# Designing a nanobody against an anti-sigmaB factor antagonist

The target is the anti-sigmaB factor antagonist from Bacillaceae: MFLYELAKNGQNVDVYFKGDLDIEATEAMEAMFQEIRCFHTVSFDLSAVPFVDSTGIGLLVHFIDALKEDGKQVMIFGIQPEVNEVFRIVQLEEILGVPMFCQSRGDQLE

The starting nanobody, numbered sequentially along its chain, is: QVQLQESGGGLVQAGGSLRLSCAASGNTSRIHRMGWYRQAPGKERELVASIDILLNPNYADSVKGRFTISRDNAKNTVYLQMNSLKPEDTAVYYCAAVDFYTALRSGFSPDAFNYWGQGTQVTVSS

Co-folded model of the target and the binder:
């Protein structure tokens, strides 16, 4: 159900998540984390993620913290309105300390 | 690390109410779930109620409908409103919390906690 696809460009990788971000996403996110360790800049796109629960928040925090501790730049794009409400309730942007956008990466200038 | 400080315990007559508060301080930005346990004399410590960062509560059957847990994420504070108290609610009540890392390792078990308060006594007289 939960899947990811990568778009690689030099030292940058765009990670496109698909499906609900909940406990079922754990194995996919573990695999994703190992696959992207060689990149410097990681952009997560959540435009195909319609739902996030408290487990999904925990997965995001865990893996994004690990990427930041590994010295990587991390950004999140494509946050859907209902998911954004969840992120505001938990104050996720303050917790993670990474740029977060409702617009997709294609709509943003670097 | 995280420190938990309970308040609001005391003596109350059966049928009465109390409100417990627990404030987390220290490195609190990674707290996932907070909750309350209680331990009566001669009994094992038991989960009373817990609440995750999305404010979804969980209650023990013995308190459901009488107790309400709530949480203020901005203040890192959890509250337990205890109504219709019974003598069997007499116990030391402990605040508990778990960070995201520990919660993940437990498979997000509702019973997994790694930070504990010192406890506050609640005594319900008949």
């Amino acid at each position: 159900m939960f899947l990811y696809e990568l778009a690689k460009n030099g030292q940058n990788v765009d990670v496109y998540f698909k499906g609900d971000l909940d406990i079922e996403a754990t194995e996919a996110m573990e695999a994703m984390f190992q696959e992207i360790r060689c990149f410097h800049t990681v952009s997560f796109d959540l435009s195909a993620v319609p739902f996030v629960d408290s487990t999904g928040i925990g997965l995001l925090v865990h893996f994004i913290d690990a990427l930041k501790e590994d010295g990587k730049q991390v950004m999140i794009f494509g946050i859907q309105p209902e998911v954004n409400e969840v992120f505001r309730i938990v104050q996720l942007e303050e917790i993670l300390g990474v740029p977060m956008f409702c617009q997709s990466r294609g709509d943003q200038l670097e | 690390q995280v420190q938990l400080q309970e308040s609001g315990g005391g003596l109350v007559q059966a049928g009465g109410s109390l409100r417990l508060s627990c404030a987390a301080s220290g490195n609190t930005s990674r707290i996932h779930r907070m909750g309350w346990y209680r331990q009566a004399p001669g009994k094992e410590r038991e989960l009373v109620a817990s609440i995750d960062i999305l404010l979804n509560p969980n209650y023990a059957d013995s308190v459901k409908g009488r107790f309400t847990i709530s949480r203020d994420n901005a203040k890192n504070t959890v509250y337990l409103q205890m109504n219709s108290l019974k003598p069997e609610d007499t116990a030391v009540y402990y605040c508990a919390a778990v960070d995201f890392y520990t919660a993940l390792r437990s498979g997000f078990s509702p019973d997994a906690f790694n930070y504990w308060g010192q406890g506050t006594q609640v005594t319900v007289s008949s």

All structures and outcomes here are computed predictions, and none has been confirmed by experiment.

Round 1. The predicted affinity conferred by R30W, Y101D and L104R together falls far below that of the baseline, the starting design. In the baseline, R30 in CDR1 forms a salt bridge with target D65, hydrogen-bonds to the backbone of target I95 and rests against target V61. Y101 and L104 in CDR3 both touch target H62. The variant cannot be placed reliably on the target. Losing the salt bridge and putting two charges beside H62 could both hurt, but their effects cannot be separated.

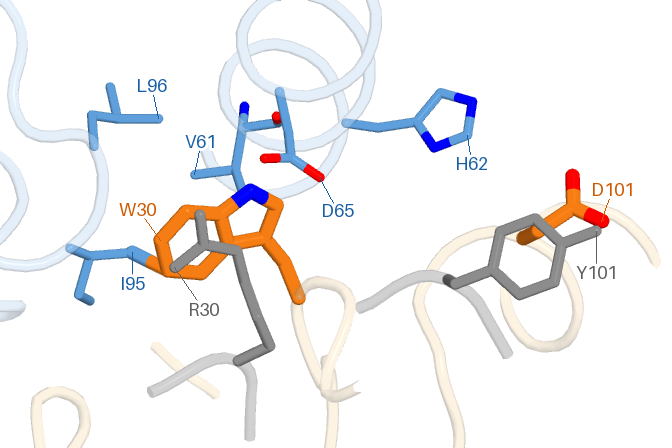
R30W and Y101D near target V61, H62, D65 and I95, with old side chains gray, new ones orange and target residues blue. Dashes in these pictures mark polar contacts in a single prediction; only those that persist from model to model count as bonds in the text.

Round 2. For the binder carrying S29Q, L54F and L104V, predicted association is strongly disfavored relative to the baseline. Binder S29 only grazes target I95, whereas L54 in CDR2 sits against target D53, S54, V86 and V90. The variant has no trustworthy bound structure. A bulkier side chain at 54 or a shorter one at 104 could spoil the fit, though no single mutation can be blamed from this round.

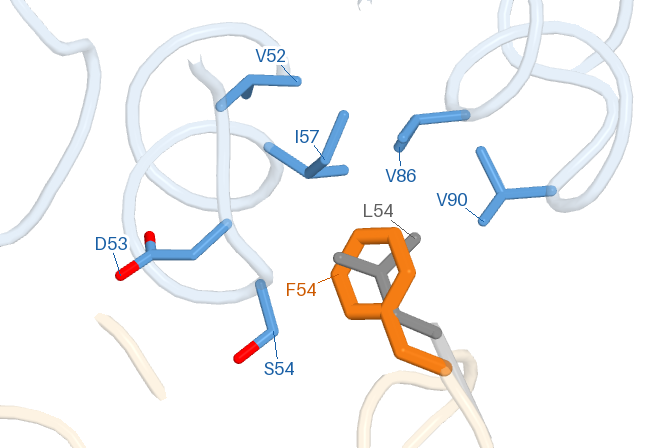
L54F near target D53, S54, V86 and V90.

Round 3. L104F gives a far better predicted binder and becomes the baseline. The leucine reaches only target H62, while the phenylalanine contacts target L59, H62 and F63. Its broad aromatic ring probably covers a largely nonpolar stretch of helix that leucine leaves exposed. Elsewhere, binder H32 gains a hydrogen bond to the backbone of target S54, binder F100 reaches target I95, and binder R30 loses touch with target V61.

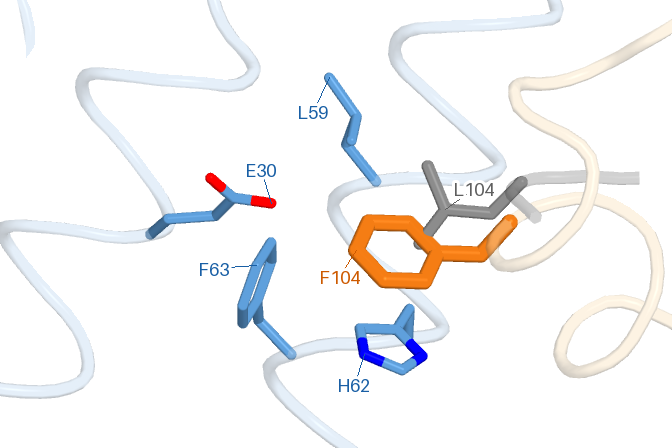
L104F near target L59, H62 and F63.

Round 4. With R105E, binding would probably be about unchanged, so the baseline stays. Neither side chain at this CDR3 position makes a consistent contact with the target, which likely explains why even a charge reversal is tolerated. Binder R30 slips away from target I95 at no evident cost.

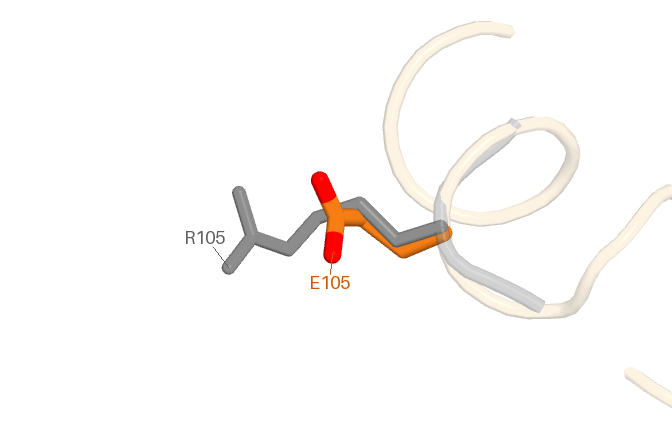
R105E, with no target residue close enough to be drawn.

Round 5. The model estimates that R30K leaves binding essentially unchanged, and it is not adopted here. Lysine keeps the salt bridge with target D65 and the hydrogen bond to the target I95 backbone, giving up only the nonpolar contact with I95. Either long, positively charged side chain seems able to do this job.

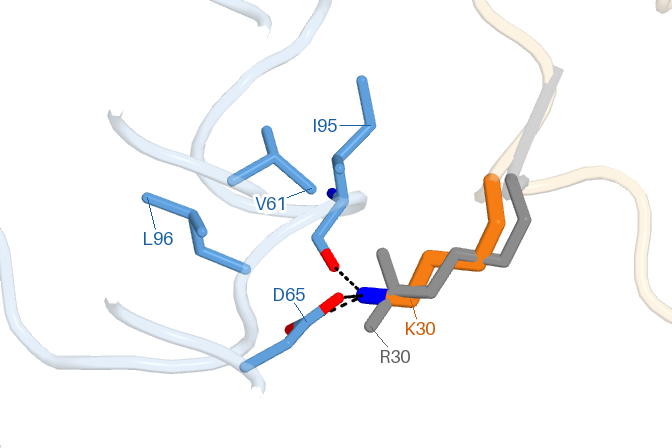
R30K near target V61, D65 and I95.

Round 6. The predicted affinity conferred by F100W trails the baseline by a wide margin. F100 in CDR3 lies against target I57, G58, V61 and I95, and tryptophan keeps only the first three. Binder H32 also loses its hydrogen bond to target S54, although binder F108 picks up target I23. A glycine leaves a shallow hollow on a helix, and the double ring may be too large to settle there without shifting its neighbors.

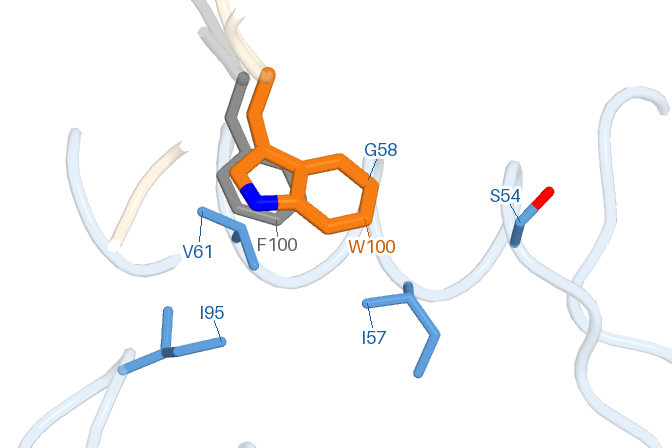
F100W near target I57, G58, V61 and I95.

Round 7. For the binder carrying L54F alone, predicted association is heavily disfavored, and leucine stays. The leucine's contacts with target D53, S54, V86 and V90 give way to an uncertain binding mode. This site probably lacks room for a rigid aromatic ring. The mutation could by itself account for the loss in round 2, although that does not clear its companions.

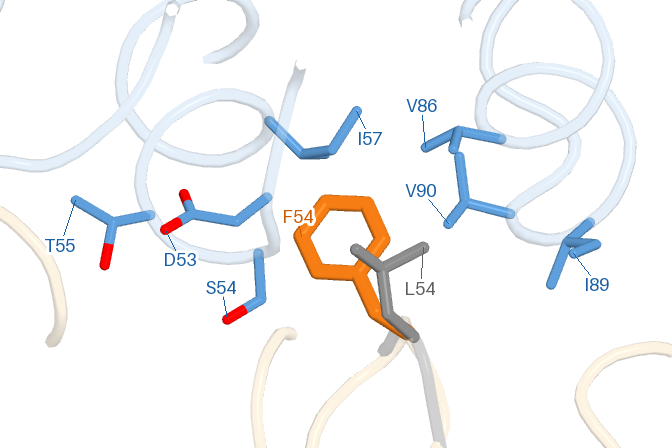
L54F laid onto the baseline pose, near target D53, S54, V86 and V90.

Round 8. Y101I brings no real change in predicted binding, and the baseline stands. By now the tyrosine only brushes target H62, and isoleucine has no lasting contact at all. Binder R30 loses its contact with target I95 and binder F100 its contact with target I57, with little effect. Position 101 appears peripheral.

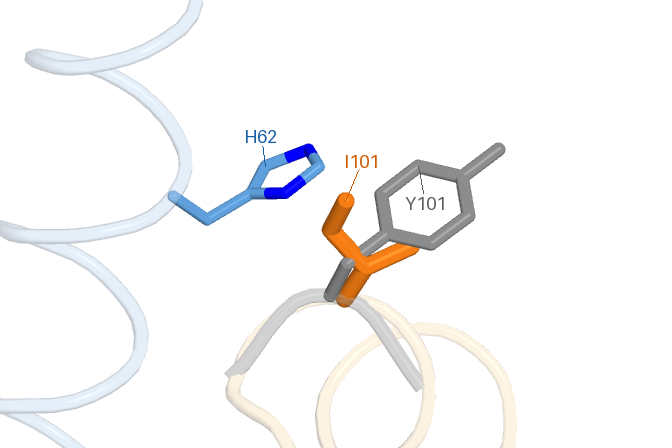
Y101I near target H62.

Round 9. With F108R, binding would probably be severely compromised, so it is dropped. F108 in CDR3 covers target T55, G58 and L59, while the arginine variant finds no dependable placement. This patch offers a flat surface for a ring but no acidic partner, so burying a positive charge there is likely costly.

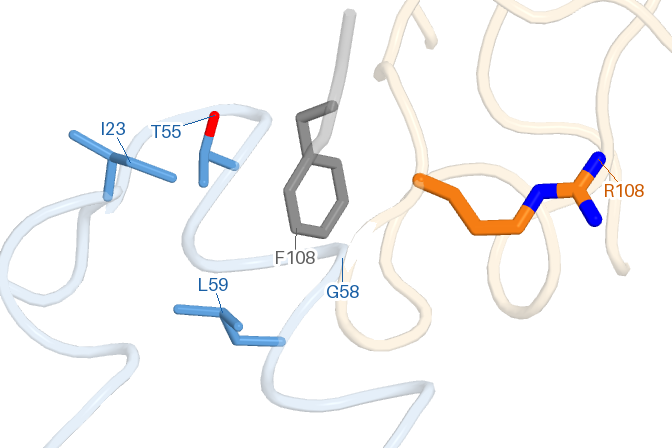
F108R laid onto the baseline pose, near target I23, T55, G58 and L59.

Round 10. The model estimates that I53T greatly diminishes binding, and isoleucine is retained. Binder I53 in CDR2 rests on target V90, and with threonine the complex is no longer predicted with confidence. Both side chains branch at the beta carbon, but threonine is shorter and carries a hydroxyl, which probably suits this greasy spot poorly.

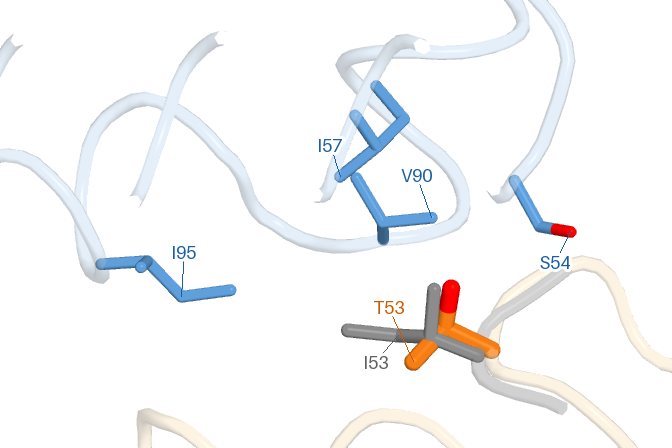
I53T near target I57, V90 and I95.

Round 11. The predicted affinity conferred by L54I exceeds that of the baseline, and the mutation is carried forward. Isoleucine keeps target D53, S54 and V90 but loses V86, and binder R30 again loses its nonpolar contact with target I95. The gains come next door, where binder I53 reaches target I57 and binder L55 reaches target I89. Moving the branch point without adding bulk may let the whole CDR2 loop sit more snugly.

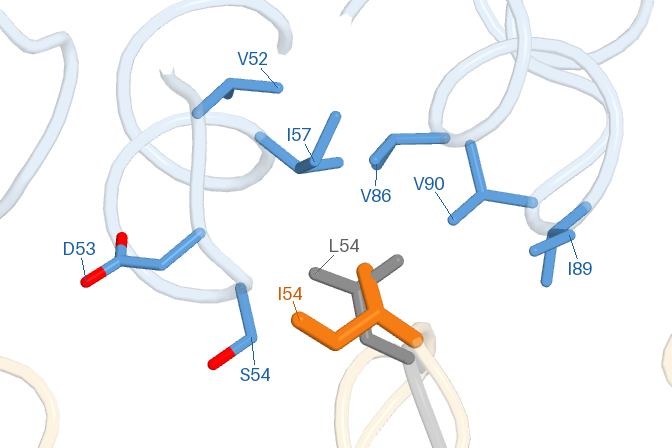
L54I near target D53, S54, V86, I89 and V90.

Round 12. For the binder carrying S29V, R30K and F108Y, predicted association is favored over the baseline, and all three are carried forward. Binder V29 gives up the serine's faint contact with target I95. K30 keeps the salt bridge with target D65 and, unlike the arginine just before it, touches target I95 and hydrogen-bonds to its backbone. Y108 preserves the ring's contacts with target T55, G58 and L59 and adds hydrogen bonds to the backbone of G58 and L59. Binder Y101 also settles against target H62. The new hydroxyl is a plausible contributor, since R30K alone was neutral earlier, but no variant isolates it.

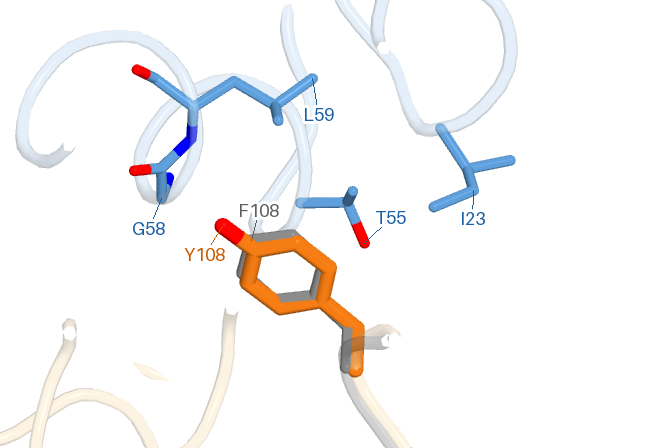
F108Y near target I23, T55, G58 and L59.

Round 13. Y108R gives a far worse predicted binder, so tyrosine stays. The ring's contacts and hydrogen bonds along target T55, G58 and L59 are replaced by no credible arrangement. Arginine can donate hydrogen bonds too, but together with round 9 this suggests that the site first needs an uncharged ring.

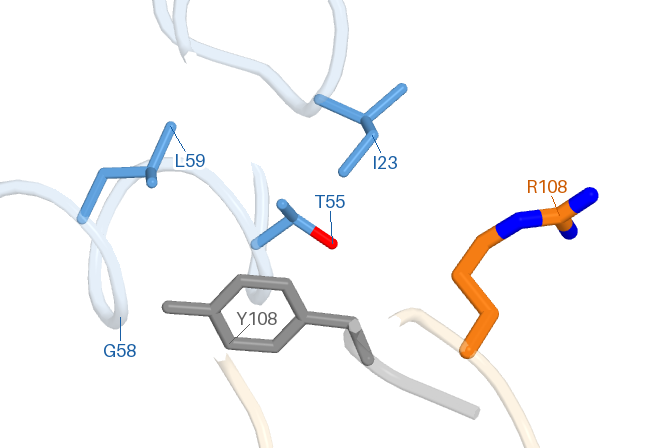
Y108R laid onto the baseline pose, near target T55, G58 and L59.

Round 14. With I53W, binding would probably be badly compromised, and the baseline is kept. Binder I53 contacts target I57 and V90. The tryptophan variant docks differently, with W53 against target T55, G58, L59 and H62 and its backbone hydrogen-bonded to T55. That is the surface CDR3 occupies in the baseline, so these contacts replace the existing interface instead of extending it. The original site seems to want a medium-sized nonpolar residue, as neither threonine nor tryptophan serves.

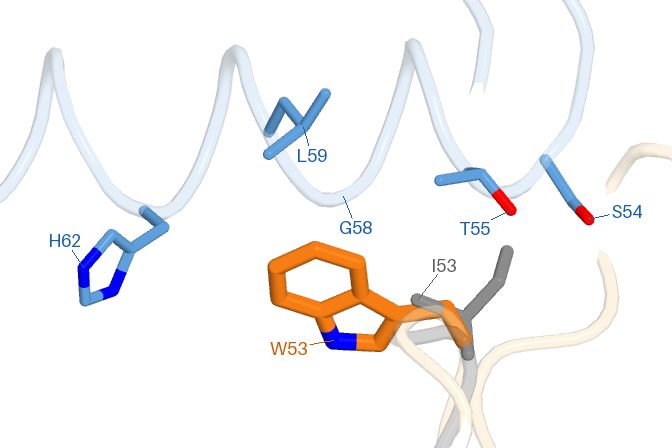
I53W with the old binder laid onto the new pose, near target T55, G58, L59 and H62.

Round 15. The model estimates that D52S, F104L and Y108R together sharply diminish binding, and none is kept. In the baseline, D52 in CDR2 hydrogen-bonds to target S54, while F104 and Y108 cover the target helix from T55 to F63. The variant has no convincing bound structure. Y108R is damaging alone and F104L undoes the gain of round 3, so this round says little about D52S.

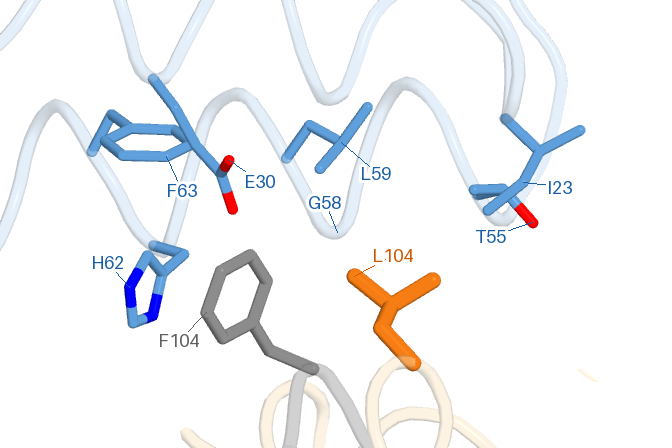
F104L laid onto the baseline pose, near target L59, H62 and F63.

Round 16. The predicted affinity conferred by F100Y roughly equals that of the baseline, and phenylalanine remains. Tyrosine keeps target I57, G58 and V61 but loses I95, while binder I53 gains a contact with target S54. Tryptophan also lost I95 and fared much worse, so ring size probably matters more than that one contact.

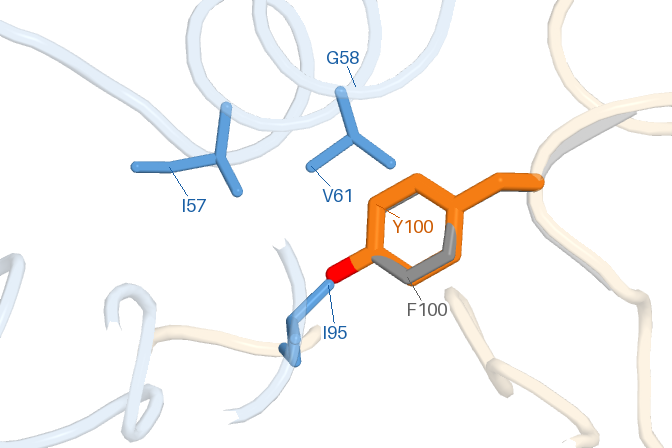
F100Y near target I57, G58, V61 and I95.

The best design comes from round 12, carries S29V, R30K, L54I, L104F and F108Y, and is predicted to bind far better than the start: QVQLQESGGGLVQAGGSLRLSCAASGNTVKIHRMGWYRQAPGKERELVASIDIILNPNYADSVKGRFTISRDNAKNTVYLQMNSLKPEDTAVYYCAAVDFYTAFRSGYSPDAFNYWGQGTQVTVSS

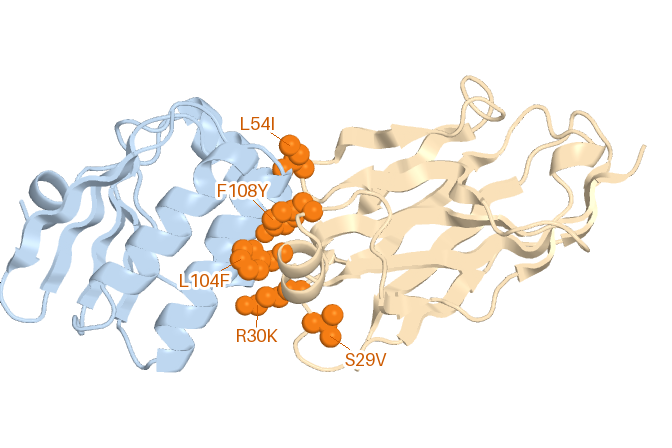
The final complex, with the target pale blue, the binder pale orange and side chains that differ from the start as orange spheres.

On this target, the predictions favor aromatic CDR3 side chains spread along the helix from target T55 to F63. That means phenylalanine or tyrosine at binder 100 over target I57, G58 and V61, and phenylalanine at binder 104 against target L59, H62 and F63. Binder 108 suits a ring over target T55, G58 and L59, where tyrosine can also bond to the backbone.

In CDR2 they favor medium-sized aliphatic residues around target V86, I89 and V90, with isoleucine at both binder 53 and 54. Polar contacts complete the modelled interface: lysine or arginine at binder 30 pairs with target D65, and binder H32 and D52 hydrogen-bond to target S54. Framework residues N73 and A74 of the binder bond to target I89 and Q91, though neither is varied.

The predictions disfavor tryptophan at binder 53 or 100, phenylalanine at 54, threonine at 53 and arginine at 108. Binder positions 101 and 105 appear more forgiving, each accepting a very different side chain with little predicted effect.